Engineer: The target is an Hpt domain-containing protein from Rhodobacterales, with this sequence: MFDTTPDVTAFGVVPSTPLGELRSFSGACQDALLDSAGLLGGSAGLRIAHIVLDGLAQPAKPSRRTMRALDELLELLRLDHVHDPSSIEAELFAAIDPSSTCVEEICLLADQLSDLLDTYREADAVDECSGRRAAA

Our starting design is an 86-residue minibinder: SSLLEEYARRRGRREIMERWFDRLIKFFEFVDSEEGREKGLERRGRENFRRFRRRIIENYPDFLEEFRENNPEEFEEFLRLVRRFG

Here is the predicted structure of the unmutated complex.
Amino acid sequence: MFDTTPDVTAFGVVPSTPLGELRSFSGACQDALLDSAGLLGGSAGLRIAHIVLDGLAQPAKPSRRTMRALDELLELLRLDHVHDPSSIEAELFAAIDPSSTCVEEICLLADQLSDLLDTYREADAVDECSGRRAAA
Amino acid sequence: SSLLEEYARRRGRREIMERWFDRLIKFFEFVDSEEGREKGLERRGRENFRRFRRRIIENYPDFLEEFRENNPEEFEEFLRLVRRFG
């Protein structure tokens, strides 16, 4: 669908869709996402981040597997499980110096990813709703 | 990266940092809980809380006052952590 404010794209930048913005984010922050996911979740965190990056690199719309991995990555970056006694994330996070600049970077990554996912899901839900109405 | 800095500028770094700070308060509350003590997190968590508090005071001097104004209940939890951990 068309963006209602196209003026920011006037200098040869292709107008971005929500999916395009999500892909651009993942590419620009690829190393930071991998580093953060490994720091916060170990090898399991790295696997989640790789599923996300690989899934977003595909030309097709993200699969359910990719979307689930995006949710898991966001939960990891937001520290959703650091208070869960069954999770190793508390032990991994306790080893991190929270005064380091990497913790602030993780916060920015989480916040931007959350906004991009929300925007993508809202747009995708509208497209699915429109498709179902047309089929009816 | 420059993409993250642009995002922080546009979105409002203070609001992003308030969510970050709230998450860290909740983590340190877990460290102080029975479950956190059973996982052996208390000593390292106490040391890290002191470093975290020092960084905020030194690098973001207006942040705690603004956080208190916007998040009074969470600020009270932070004060409890200060009393517990220093």

Where does it sit?

Analyst: On a mostly helical surface made of target F25, A28, C29 and much of the stretch from R78 to D115, where hydrophobic and acidic side chains mingle. The structures are computer-generated, and every binding outcome is predicted from them rather than measured.

Engineer: Does the binder tolerate R11->M with R44->G without losing affinity?

Analyst: No, predicted affinity drops sharply. In the parent, R11 forms a salt bridge with target D115, while R44 only grazes target A94 and A95. The variant cannot be placed reliably, so blaming the lost charge pair is only an inference.

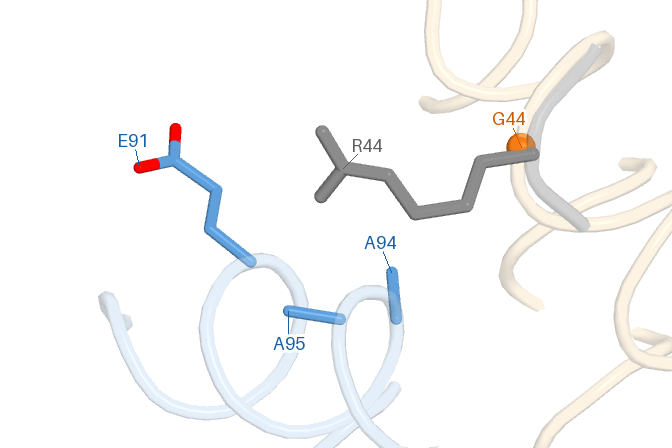
R44->G near target E91, A94 and A95, with the variant overlaid on the parent's pose, the old side chain gray, the new one orange and target residues blue. Only one of the repeated predictions is pictured each time, with dashes for its possible hydrogen bonds; the text goes by what most predictions agree on, which may be fewer bonds.

Engineer: Is N48->D with R55->K bad news for binding?

Analyst: Yes, very bad news in the prediction. The parent's N48 hydrogen-bonds to the backbone of target A94 and I96, and its R55 engages target E104 and the S99 backbone. The variant has no dependable placement, but aspartate cannot donate hydrogen bonds as asparagine does, and lysine has less reach than arginine.

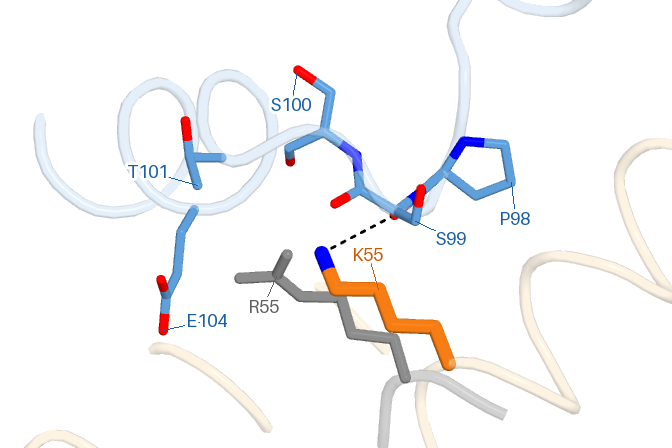
R55->K beside target P98, S99 and E104.

Engineer: Does R11->K with W20->F improve recognition of the target?

Analyst: Yes, predicted recognition improves, and this variant becomes the parent. K11 keeps the salt bridge to target D115, though binder Y7 loses its hydrogen bond there. F20 retains tryptophan's contacts with target V103 and C107 and adds L79 and I106. The smaller ring may fit this hydrophobic patch better, but neither change is tested alone.

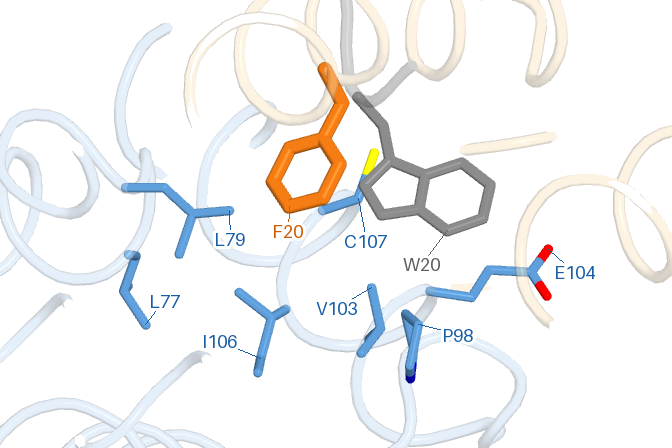
W20->F among target L79, V103, I106 and C107.

Engineer: Does R19->D with K39->Y leave binding intact?

Analyst: No, it severely impairs modelled binding. Position 19 loses its salt bridge to target D111. Y39 still rests against target P85, but gives up lysine's backbone hydrogen bond there and its bridge to target E91. Removing positive charges and adding a negative one probably suits this acidic surface poorly.

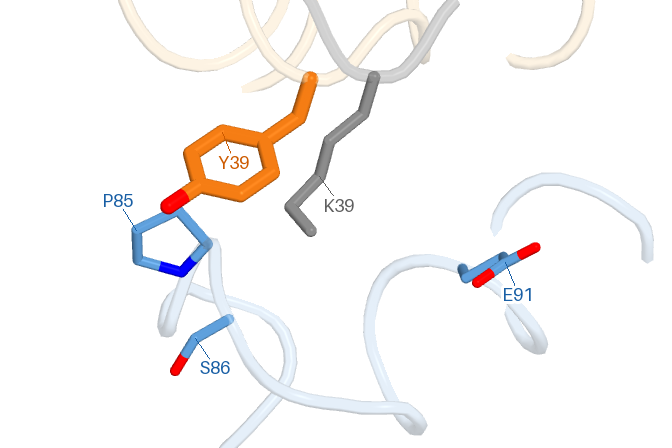
K39->Y near target P85, S86 and E91.

Engineer: Is the effect of L4->Y with R23->Q on affinity positive, negative or null?

Analyst: Strongly negative, as computed. Y4 touches target E105 and L108 but loses leucine's contacts with C29 and L109, suggesting the ring fits less well. Q23 gives up arginine's hydrogen bond to the backbone of target R78 and only skims that region.

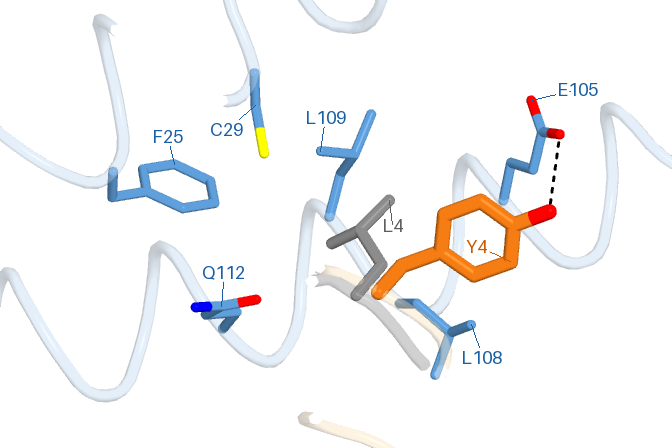
L4->Y beside target C29, E105, L108 and L109.

Engineer: What's the binding outcome of I16->L with F30->S?

Analyst: A large predicted reduction. L16 keeps target L108 and D111 but loses C107, and S30 keeps target H83 and P85 but no longer reaches A90. Thinner hydrophobic packing at both positions is a plausible cause.

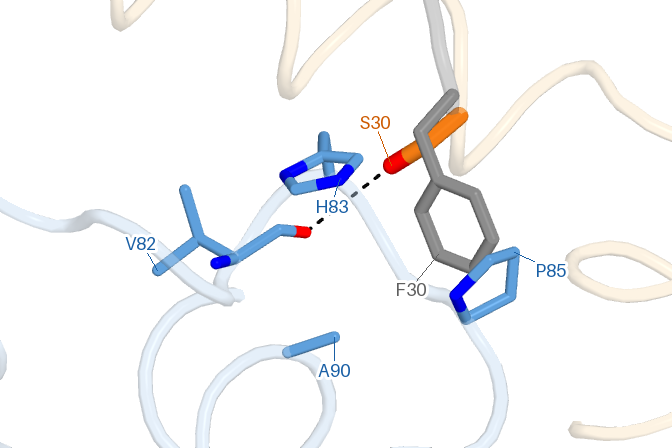
F30->S near target H83, P85 and A90.

Engineer: Is E35->D with R55->F tolerated without loss of affinity?

Analyst: Yes, predicted affinity even improves, and both changes carry forward. D35 touches target P85 just as glutamate does. F55 lies against target S99 and E104, replacing arginine's hydrogen bond and salt bridge with packing. Those polar bonds appear dispensable here, although the contacts don't clearly explain the gain.

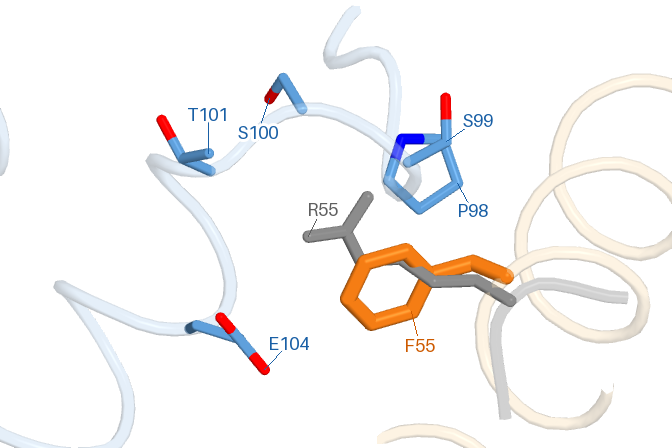
R55->F beside target P98, S99 and E104.

Engineer: Is L4->A with N48->Q bad news for the binder?

Analyst: Yes, binding is expected to be far weaker. Alanine is too short to keep leucine's packing against target C29, L108 and L109. Q48 still bonds to the backbone of target I96, but switches from A94 to F93 and leaves P98. Either change could be responsible.

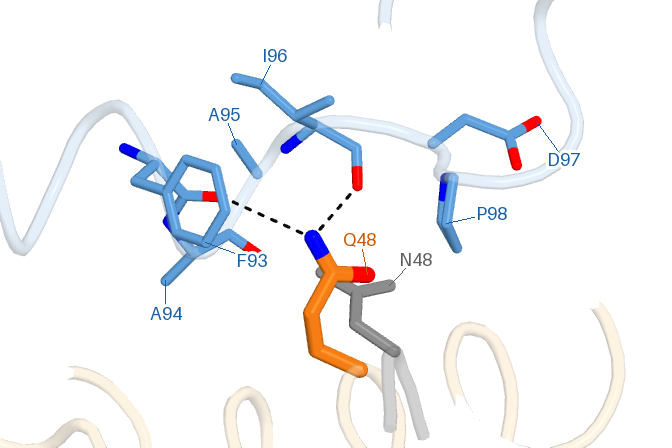
N48->Q near target F93, A94, I96 and P98.

Engineer: Does R23->E with F30->L confer better recognition?

Analyst: No, predicted recognition worsens. E23 escapes the like charge of target R78 and hydrogen-bonds to H83, but sacrifices the salt bridge to D80. L30 loses target A90, and binder K39 loses its polar bonds to target P85 and E91. The gains apparently fail to cover these losses.

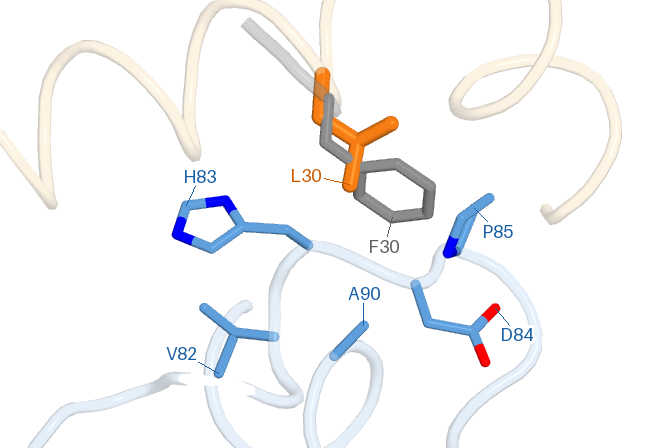
F30->L beside target H83, P85 and A90.

Engineer: Does binding stay intact with I16->W and N48->F?

Analyst: No, it is greatly impaired in the prediction. W16 keeps target C107 and L108 while trading D111 for E104. F48 sits against target F93, I96 and P98, but cannot make asparagine's backbone hydrogen bonds. Extra bulk seems a poor substitute for the parent's particular contacts.

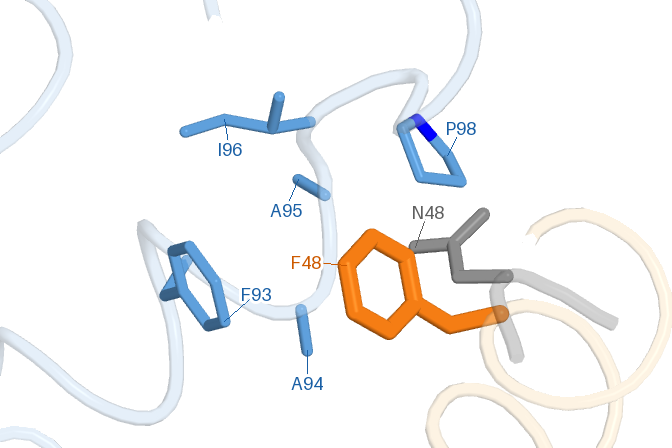
N48->F among target F93, A94, I96 and P98.

Engineer: Is F30->M with L41->F positive, negative or null for affinity?

Analyst: Positive, as modelled, so this is the new parent. Where L41 contacts only target E91, F41 spreads across P85, A90, E91 and A94. M30 keeps target H83 and P85 but releases A90, which the new ring may compensate for. Binder F20 and F52 also gain contact with target F93. The credit belongs to the pair.

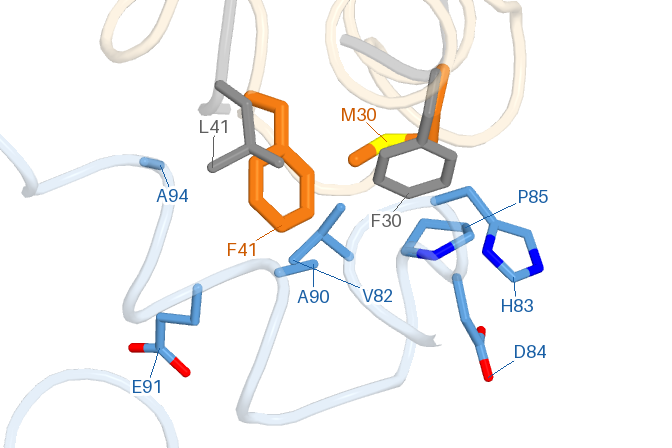
F30->M and L41->F with target H83, P85, A90, E91 and A94.

Engineer: What happens to binding with F20->Q and F41->K?

Analyst: A steep predicted reduction. Q20 touches target R78 and C107 but abandons L79, F93 and V103. K41 gains a salt bridge to target E91 at the expense of the ring's broad packing. A new charge pair seems unable to offset so much lost hydrophobic contact.

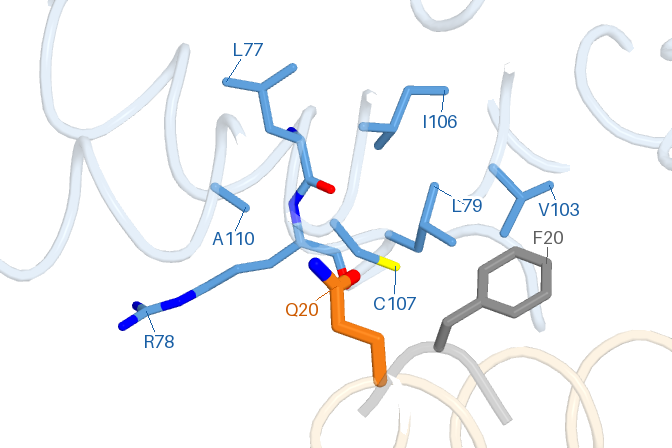
F20->Q near target R78, L79, V103 and C107.

Engineer: Can the binder take R23->S with L24->S without losing affinity?

Analyst: No, computed affinity falls. S23 keeps a hydrogen bond to the backbone of target R78, but loses the one to L79 and the bridge to D80. S24 hardly reaches target F93, which binder F52 also leaves. Both serines are probably too short for these jobs.

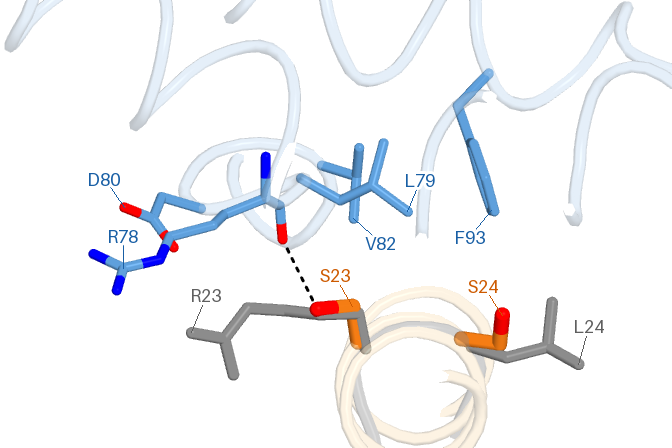
R23->S and L24->S beside target R78, L79, D80 and F93.

Engineer: Does L4->N with F41->L spell trouble for binding?

Analyst: Yes, predicted binding weakens. Leucine at position 4 spans target C29, E105, L108 and L109, whereas asparagine keeps only L108. Returning position 41 to leucine leaves just a faint contact with target A94. Reduced nonpolar coverage is the likely cost.

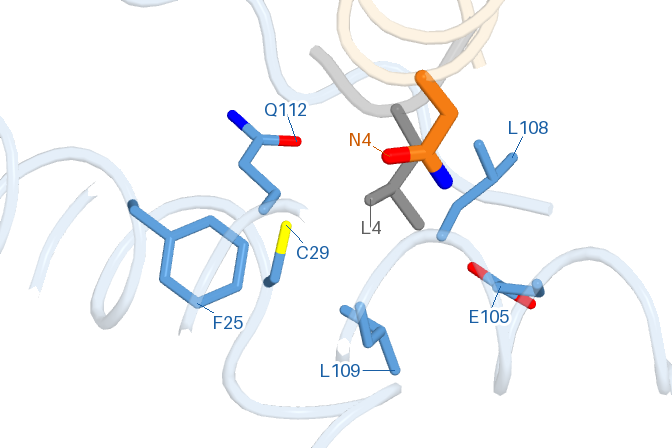
L4->N near target C29, E105, L108 and L109.

Engineer: Is the target recognized better with Y7->H and F27->W?

Analyst: No, modelled recognition is worse. H7 hydrogen-bonds to target D111 and the Q112 backbone but loses tyrosine's contact with D115. W27 preserves the packing against target V82, A90, F93 and A94 and adds a bond to the A90 backbone. These contacts give no clear reason for the decline.

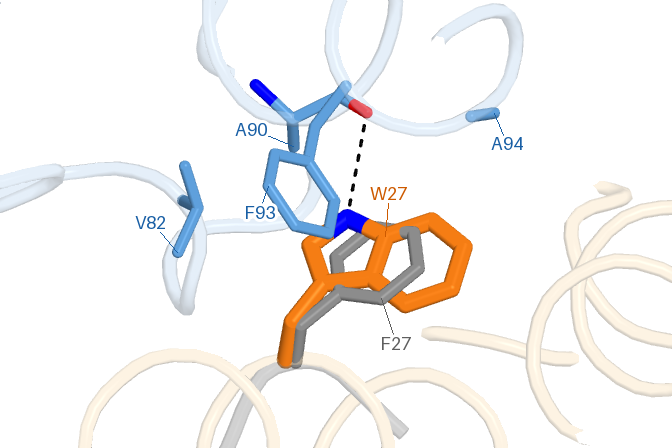
F27->W among target V82, A90, F93 and A94.

Engineer: Does S1->V with K39->I leave binding intact?

Analyst: No, it is predicted to impair binding. V1 loses serine's marginal contact with target A28, while I39 settles against target P85, which the parent's lysine only brushes. The contacts don't explain this result.

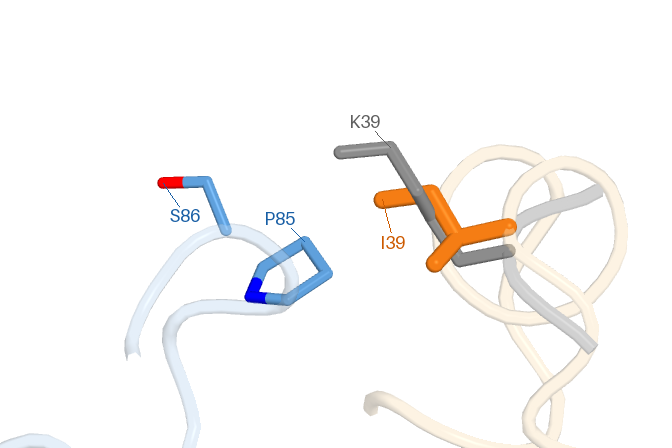
K39->I beside target P85 and S86.

Engineer: Which way, if any, does R19->I with F41->Y move affinity?

Analyst: Downward, by prediction. Y41 keeps the ring's packing and adds a hydrogen bond to the backbone of target P85. I19 loses the salt bridge to target D111 and the contact with R78. That makes position 19 the likelier culprit, though the new hydroxyl could carry its own cost.

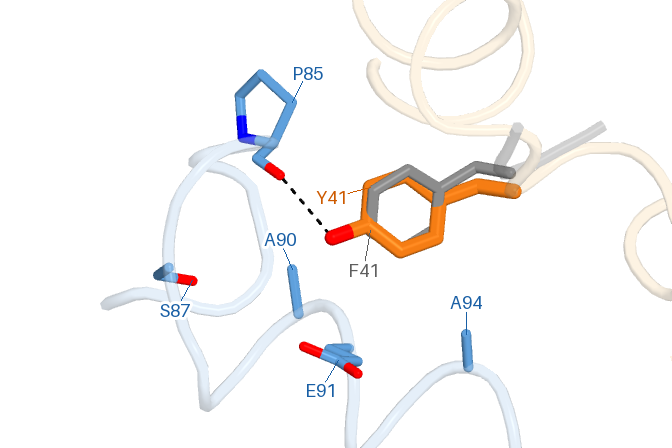
F41->Y near target P85, A90, E91 and A94.

Engineer: Which design is best overall?

Analyst: The one combining R11->K, W20->F, F30->M, E35->D, L41->F and R55->F. It is predicted to bind far better than the start, with a confidently modelled interface. Its sequence is: SSLLEEYARRKGRREIMERFFDRLIKFFEMVDSEDGREKGFERRGRENFRRFRRFIIENYPDFLEEFRENNPEEFEEFLRLVRRFG

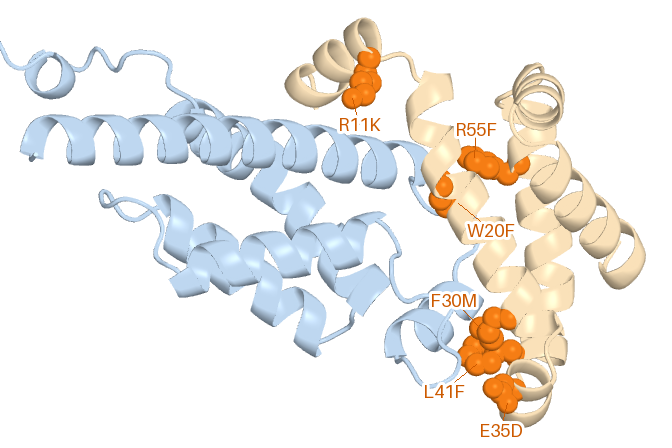
The final complex, with the target pale blue, the binder pale orange and side chains that differ from the start as orange spheres.

Engineer: What does this target want from a binder?

Analyst: The predictions favor a hydrophobic center with well-placed polar contacts around it, though the changes come in pairs, so preferences at single positions are inferences. Binder F20 covers target L79, F93, V103 and C107, while binder L24, F27 and F52 also gather around target F93. Binder F41 and M30 cover the region around target P85, and binder F55 meets target P98 and V103. Branched aliphatic side chains at binder L4 and I16 suit the helix bearing target L108.

Among polar contacts, they favor positive side chains at binder 11, 13, 19 and 23, facing target D115, E104, D111 and D80 respectively. They also favor tyrosine at 7, reaching target D111 and D115, and asparagine at 48, bonding to the backbone of target A94 and I96.

They argue against small or polar replacements at binder 4, 20, 24, 30 and 41, bulky rings at 4, 16 and 48, and removing the positive charge at 11, 19 or 23. An added hydrogen bond or salt bridge is no guarantee of better predicted binding, especially when existing packing or charge pairs are given up alongside it.